The target is low molecular weight phosphotyrosine protein phosphatase.

Target sequence: MTVENNLPKVSVLFVCLGNYCRSPMAHAVFQEEVRKQGLEHLFDTIDSAGTGHWHVGSTPDSRTMQTLHSHGVKFHHIGRKLRKIDFDQFDYIFGMDHSNIRNIEKVRPKDSKARVLLFGEYRSPGVQRIVDDPYYGGDQGFEICYQQLIDFSKNFLESLK

Starting minibinder sequence: GEEELEELTKIFEKVVDEIFGELEKAIDNAKFKSDEDKKHAGFALMFAESKLEEAFEAWKESQ

Every gain, loss and neutral result described here, like every structure, is a computational estimate rather than a measurement.

The first variant shortens two acidic side chains on the binder's second helix, Glu57 to Asp and Glu61 to Asp. Predicted affinity is essentially unchanged. Both glutamates meet target His98, Glu57 by leaning against it and Glu61 through a hydrogen bond. Asp57 instead forms a salt bridge with target Arg102, while Asp61 has no lasting partner. Elsewhere, the binder's first helix picks up contacts with target His53 and Trp54, but its Asp17 loses a salt bridge to Arg102. The gains and losses appear to cancel, and the starting design remains the incumbent, the best so far and the basis for the next variant.

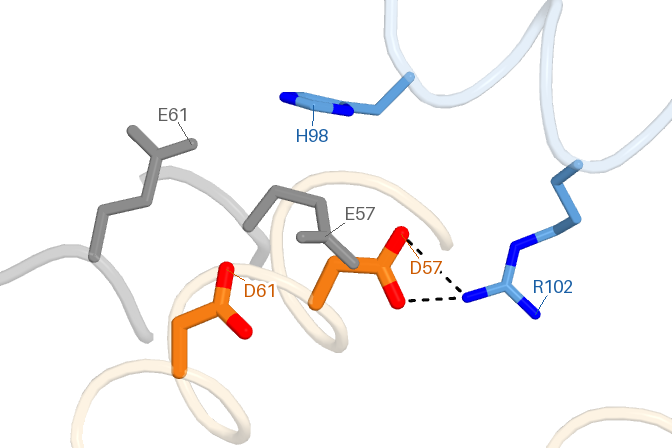
Glu57 to Asp and Glu61 to Asp near target His98 and Arg102, with old side chains in gray, new ones in orange and target residues in blue. In every panel, a dashed line is a polar contact in that particular model; a bond that most other predictions lack is treated as absent in the text.

On the same helix, Glu54 to Asn makes predicted affinity rise sharply. Glu54 hydrogen bonds to the backbone of target His98 and Ser99, but in doing so holds its negative charge beside target Asp97. Asparagine keeps those backbone bonds and adds a hydrogen bond to Asp97 itself. The likely explanation is that a neutral amide, able to both donate and accept, turns a repulsive neighbor into a partner. This variant becomes the incumbent.

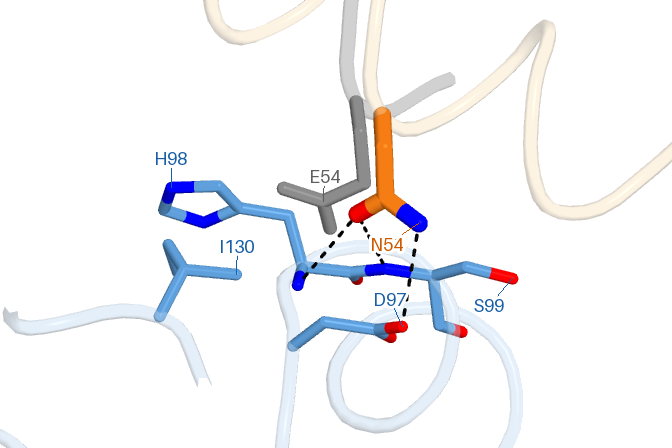
Glu54 to Asn, with target Asp97, His98, Ser99 and Ile130.

Combining Glu13 to Ile on the first helix with Phe43 to Lys on the second is predicted to be severely damaging. In the incumbent, Glu13 pairs with target Arg102, and Phe43 nestles among the target's loop residues Leu17, Trp54, His55 and Tyr135. The variant cannot be placed reliably on the target, so there are no new contacts to read. A charge in that largely nonpolar site is a plausible culprit, although removing the acid at position 13 may contribute.

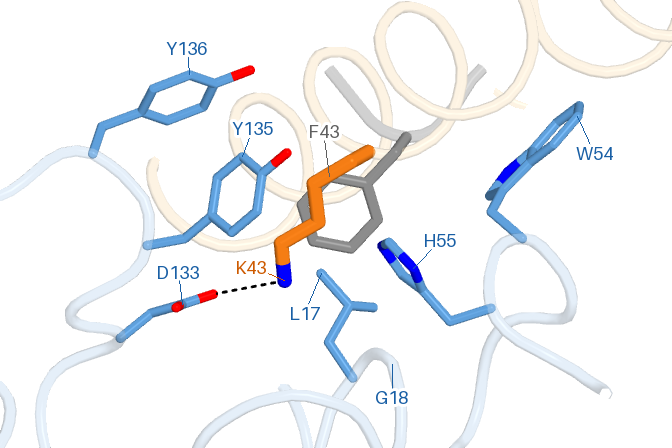
Phe43 to Lys among target Leu17, Trp54, His55, Tyr135 and their neighbors.

The next variant carries Glu13 to Tyr and Asp28 to Ile on the first helix, with Met46 to Gln on the second. Predicted affinity rises. Tyr13 gives up the salt bridge to target Arg102 but still lies against it, as aromatic rings often do with arginine. Position 28 makes no consistent target contact in either form. Gln46 keeps methionine's contacts with target Leu17 and Trp54 while losing Gly52, and binder Phe47 now reaches target Tyr135. The contacts do not single out a responsible mutation, and all three pass into the new incumbent.

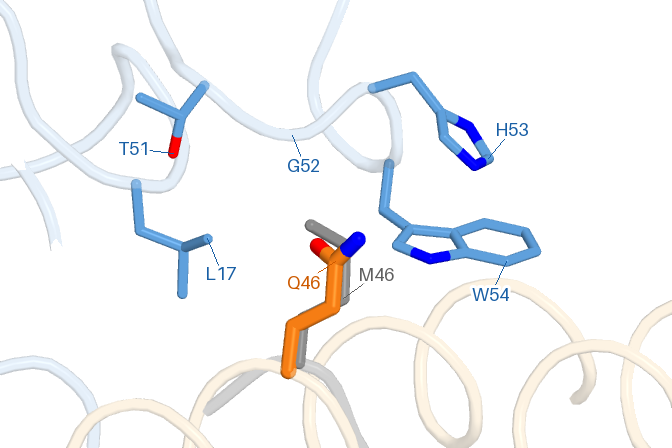
Met46 to Gln beside target Leu17 and the stretch from Thr51 to Trp54.

With Asp17 to Ser, on the first helix, predicted affinity falls. Asp17 forms salt bridges with both Arg102 and Lys106, which sit a turn apart on a target helix. The short, neutral serine engages neither, and binder Glu53 also loses its bridge to Arg102. This basic patch seems to need a negative charge opposite it, and Asp17 stays.

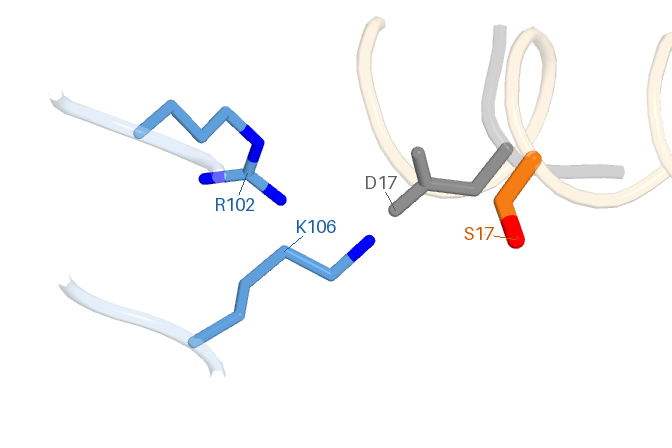
Asp17 to Ser, with target Arg102 and Lys106.

A charge reversal on the second helix, Glu49 to Lys, is predicted to be tolerated. Glu49 has no stable partner on the target, whereas the lysine comes near the like charges of target Arg102 and Lys106. Around it, the binder gains contacts with target Ser99, Ile130 and Tyr136 and sheds some with Trp54 and His55. A flexible lysine may keep its charge solvated enough to cost little. With no clear gain, the incumbent stands.

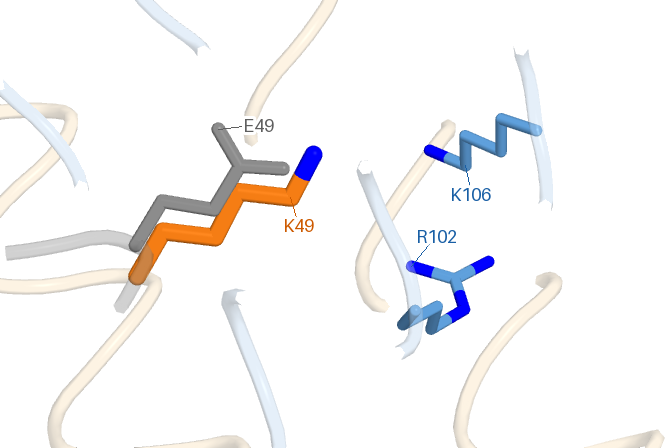
Glu49 to Lys, shown with target Arg102 and Lys106.

When Tyr13 to Glu, Gln46 to Trp and Phe47 to Ser are made together, predicted affinity falls steeply. Glu13 recovers its salt bridge to target Arg102, and Trp46 spreads across target Leu17, Gly52, His53 and Trp54. Ser47, however, only grazes target Leu17 and Tyr136, where the phenylalanine covers Asp133, Tyr135 and Tyr136. Losing that ring is a reasonable explanation, though the bulky tryptophan could also be at fault. The added contacts do not rescue the variant, and it is set aside.

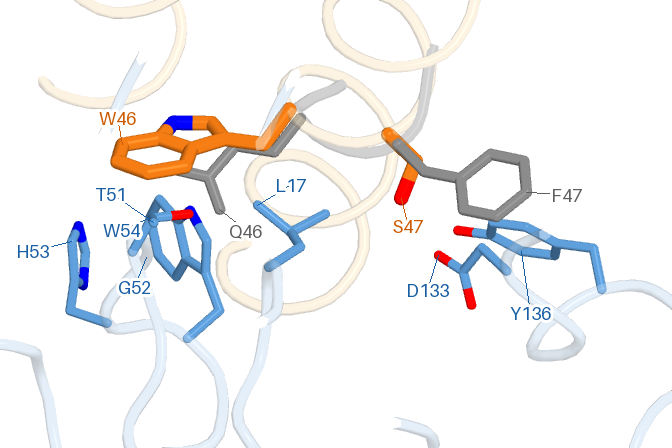
Gln46 to Trp and Phe47 to Ser, with target residues including Leu17, Trp54, Asp133 and Tyr136.

Glu24 to Tyr on the first helix, paired with His40 to Asn on the second, is predicted to be damaging. Both positions lie at the rim of the interface. Glu24 brushes target His53, a contact the tyrosine does not maintain, and residue 40 only skims target Tyr136 before and after. Binder Gln46 even gains a hydrogen bond to target Trp54. These contacts do not explain the decline, and neither mutation is kept.

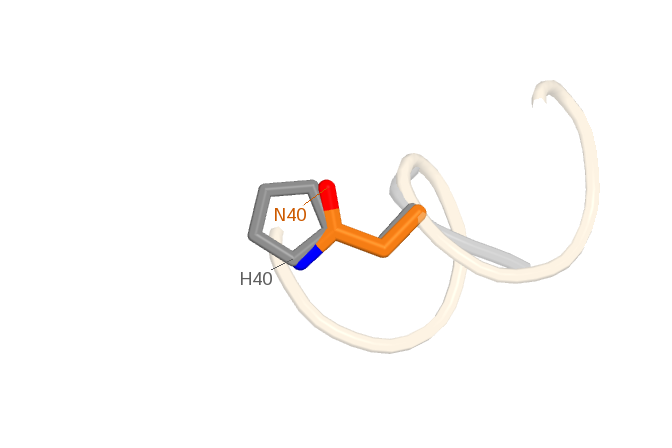
His40 to Asn, with no target residue near enough to be drawn.

Predicted affinity also falls with Ala44 to Ile, on the second helix. Alanine scarcely reaches target Tyr136, while isoleucine rests firmly against it, but binder Phe43 next door loses contact with target Trp54. The branched side chain may act as a wedge, gaining one contact while disturbing a more useful one. The incumbent retains alanine.

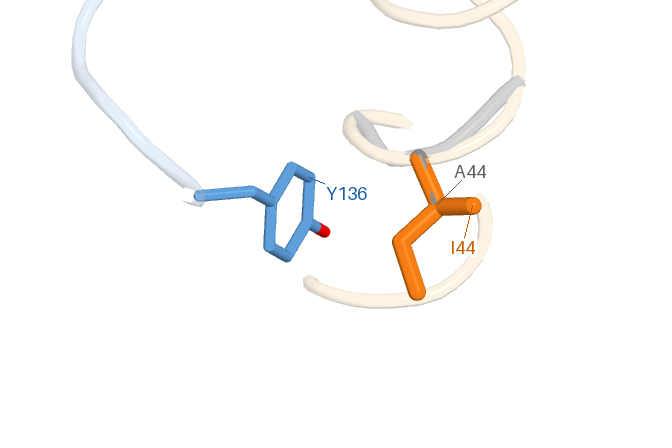
Ala44 to Ile next to target Tyr136.

Tyr13 to Asp and Asp17 to Tyr exchange two side chains a turn apart on the first helix, and the swap lowers predicted affinity. Asp13 forms a salt bridge with target Arg102, but Tyr17 finds no regular partner, so the bridge to target Lys106 is gone. Binder Phe47 also slips off target Tyr135, although a few contacts appear elsewhere. The acid seems better placed at position 17, where it reaches both basic residues, and that arrangement is retained.

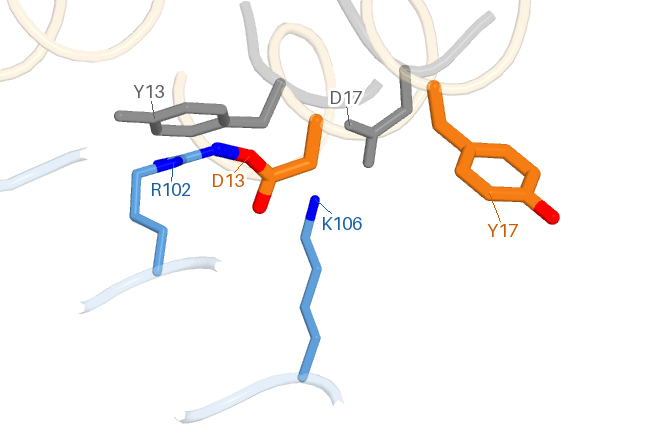
Tyr13 to Asp and Asp17 to Tyr opposite target Arg102 and Lys106.

Two mutations on the second helix, Gly42 to Trp and Glu57 to Ser, bring a large fall in predicted affinity. In the incumbent, the backbone of Gly42 hydrogen bonds to target Trp54, and Glu57 lies along target His98. No dependable binding arrangement emerges for the variant. Where the backbone approaches this closely there is probably no room for an indole, but the effect cannot be separated from that of Ser57. Both mutations are dropped.

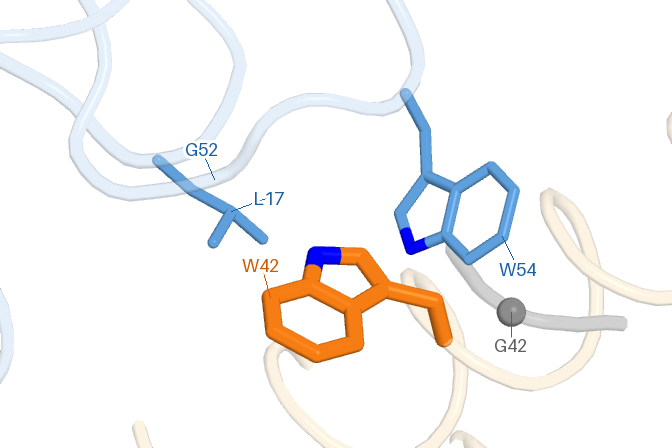
Gly42 to Trp, with target Leu17, Gly52 and Trp54.

On its own, Phe43 to Gln is predicted to be highly damaging. Glutamine hydrogen bonds to target His55 and still touches Tyr135, but it gives up the ring's contacts with Leu17 and Trp54. The backbone hydrogen bond from binder Gly42 to Trp54 goes too. A polar bond appears to be a poor exchange for filling this nonpolar site, which agrees with the earlier variant containing Lys43. Phenylalanine stays.

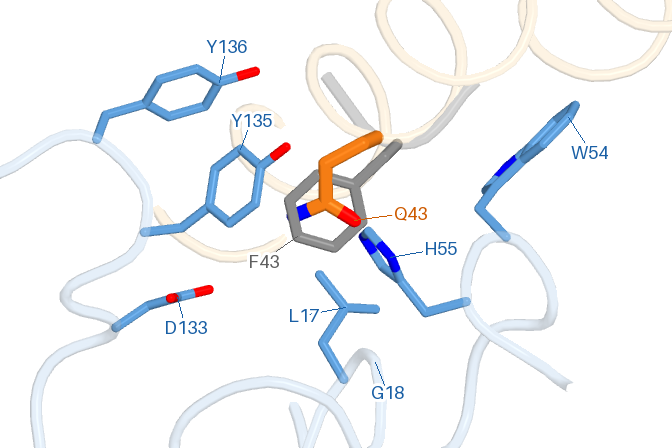
Phe43 to Gln amid target residues including Leu17, Trp54, His55 and Tyr135.

Lys38 to Arg, Ala44 to Asp and Phe47 to Arg, all on the second helix, together reduce predicted affinity. Arg38 has only a glancing contact with target Trp54, against which the lysine rests. Asp44 gains a hydrogen bond to target Tyr136, and Arg47 forms a salt bridge with target Asp133 while remaining against Tyr135 and Tyr136. Binder Phe43, meanwhile, loses Tyr135. The new polar bonds may not repay the cost of taking charges out of water, though no single mutation can be blamed. The incumbent is unchanged.

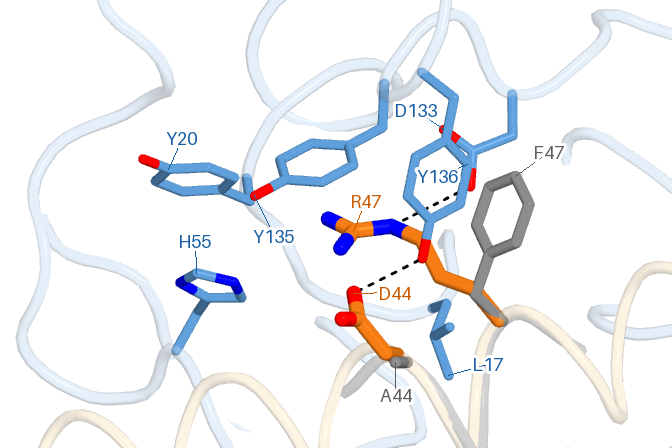
Phe47 to Arg and Ala44 to Asp, with target Asp133, Tyr135, Tyr136 and nearby residues.

For Phe43 to Met with Gln46 to Thr, predicted affinity falls a long way. Methionine still meets target Leu17, His55 and Tyr135, and threonine still meets Leu17, but neither reaches target Trp54 as its predecessor does. Binder Lys38 loses that tryptophan as well. Whichever mutation matters more, the shared retreat from Trp54 suggests that it is an important anchor. Neither is carried forward.

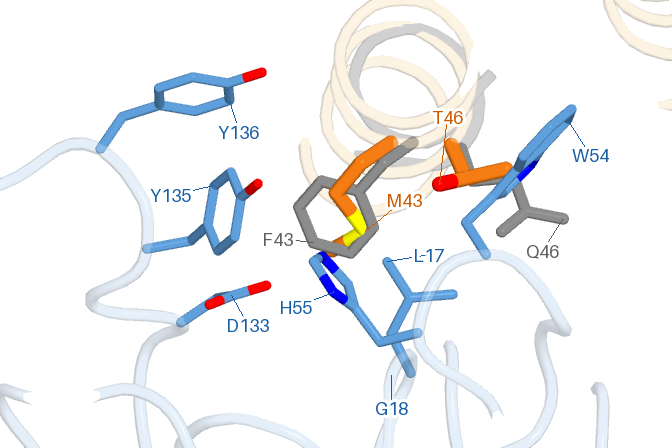
Phe43 to Met and Gln46 to Thr, with target Leu17, Trp54, His55, Tyr135 and their surroundings.

Lys39 to Met together with Glu49 to Lys, both on the second helix, is predicted to be advantageous. Met39 lies against target Trp54 and His55 just as the lysine does, Lys49 again sits near target Arg102 and Lys106, and binder Phe47 loses touch with target Tyr135. Since Glu49 to Lys alone is neutral in the same background, the gain points to Met39, at least in this pairing. An uncharged, hydrophobic chain probably suits the two target rings better than lysine does. The new incumbent carries both mutations.

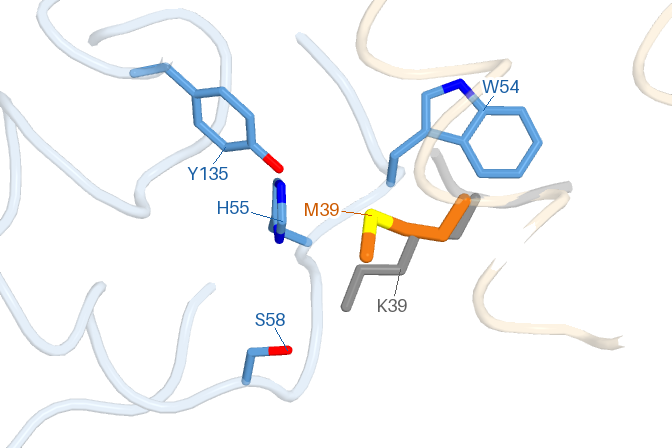
Lys39 to Met, with target Trp54, His55, Ser58 and Tyr135.

Back on the first helix, Asp17 to Ala sends predicted affinity sharply down. The salt bridges to target Arg102 and Lys106 vanish, and alanine offers nothing in their place. Farther off, binder Lys38 and Gly42 lose their hold on target Trp54, and Met39 leaves target His55, hinting that Asp17 helps seat the whole binder. The fall is larger than with serine, perhaps because Lys49 now adds positive charge near the same patch, though side chain and background both differ. Asp17 is kept.

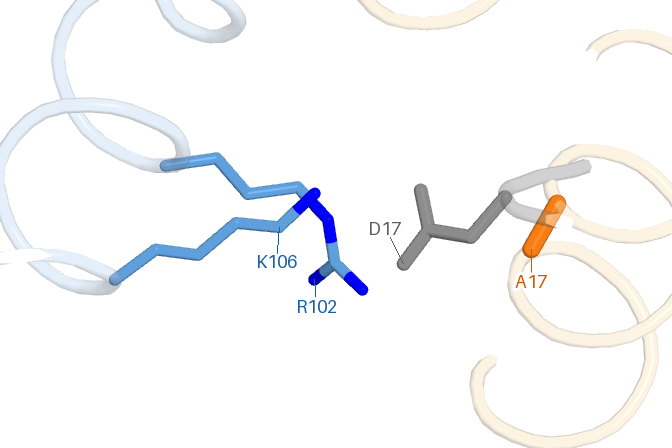
Asp17 to Ala, with target Arg102 and Lys106.

Tyr13 to Phe leaves predicted affinity about where it is. Either ring lies against target Arg102, and no other contact changes, so the tyrosine hydroxyl appears dispensable. The incumbent keeps Tyr13.

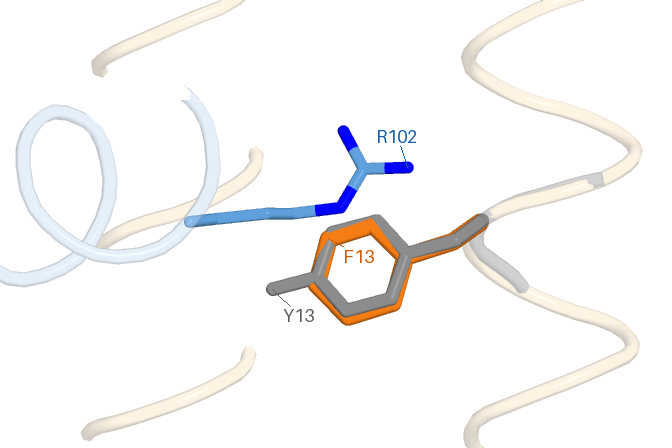
Tyr13 to Phe alongside target Arg102.

The best design of the series is therefore the variant that adds Met39 and Lys49, and its predicted affinity is far above that of the start. In all, it carries Glu13 to Tyr, Asp28 to Ile, Lys39 to Met, Met46 to Gln, Glu49 to Lys and Glu54 to Asn, and its interface is modelled with confidence.

Final sequence: GEEELEELTKIFYKVVDEIFGELEKAIINAKFKSDEDKMHAGFALQFAKSKLENAFEAWKESQ

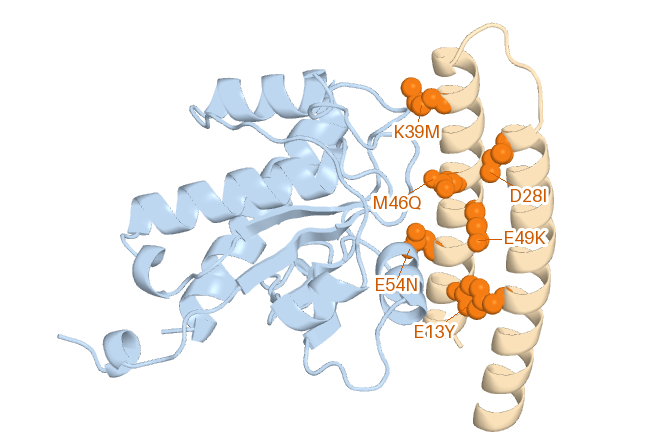
The whole final complex, with the target in pale blue, the binder in pale orange and the side chains that differ from the start as orange spheres.

Against this target, the predictions favor a binder that covers the loops around Leu17, Trp54, His55, Tyr135 and Tyr136 with a closely fitting, mostly nonpolar helical face. Binder Phe43 is its best-supported element, and methionine is preferred to lysine at position 39. Phe47, Gln46 and Gly42 complete that face, although the evidence for each comes from combined mutations. Small residues seem to suit positions 42 and 44, where extra bulk accompanies lower predicted affinity.

On the polar side of the site, the predictions favor matching the target's local charges. Binder position 17 calls for an acid that reaches both target Arg102 and Lys106, and position 54 for a neutral amide that hydrogen bonds to target Asp97 and the adjoining backbone. Either tyrosine or phenylalanine serves at binder position 13, position 49 accepts either charge, and the acids at 57 and 61 can be shortened together. The changes to avoid are a polar residue at 43, loss of the acid at 17, a negative charge at 54, and substitutions that pull positions 43 and 46 away from target Trp54, even when they bring a new hydrogen bond elsewhere.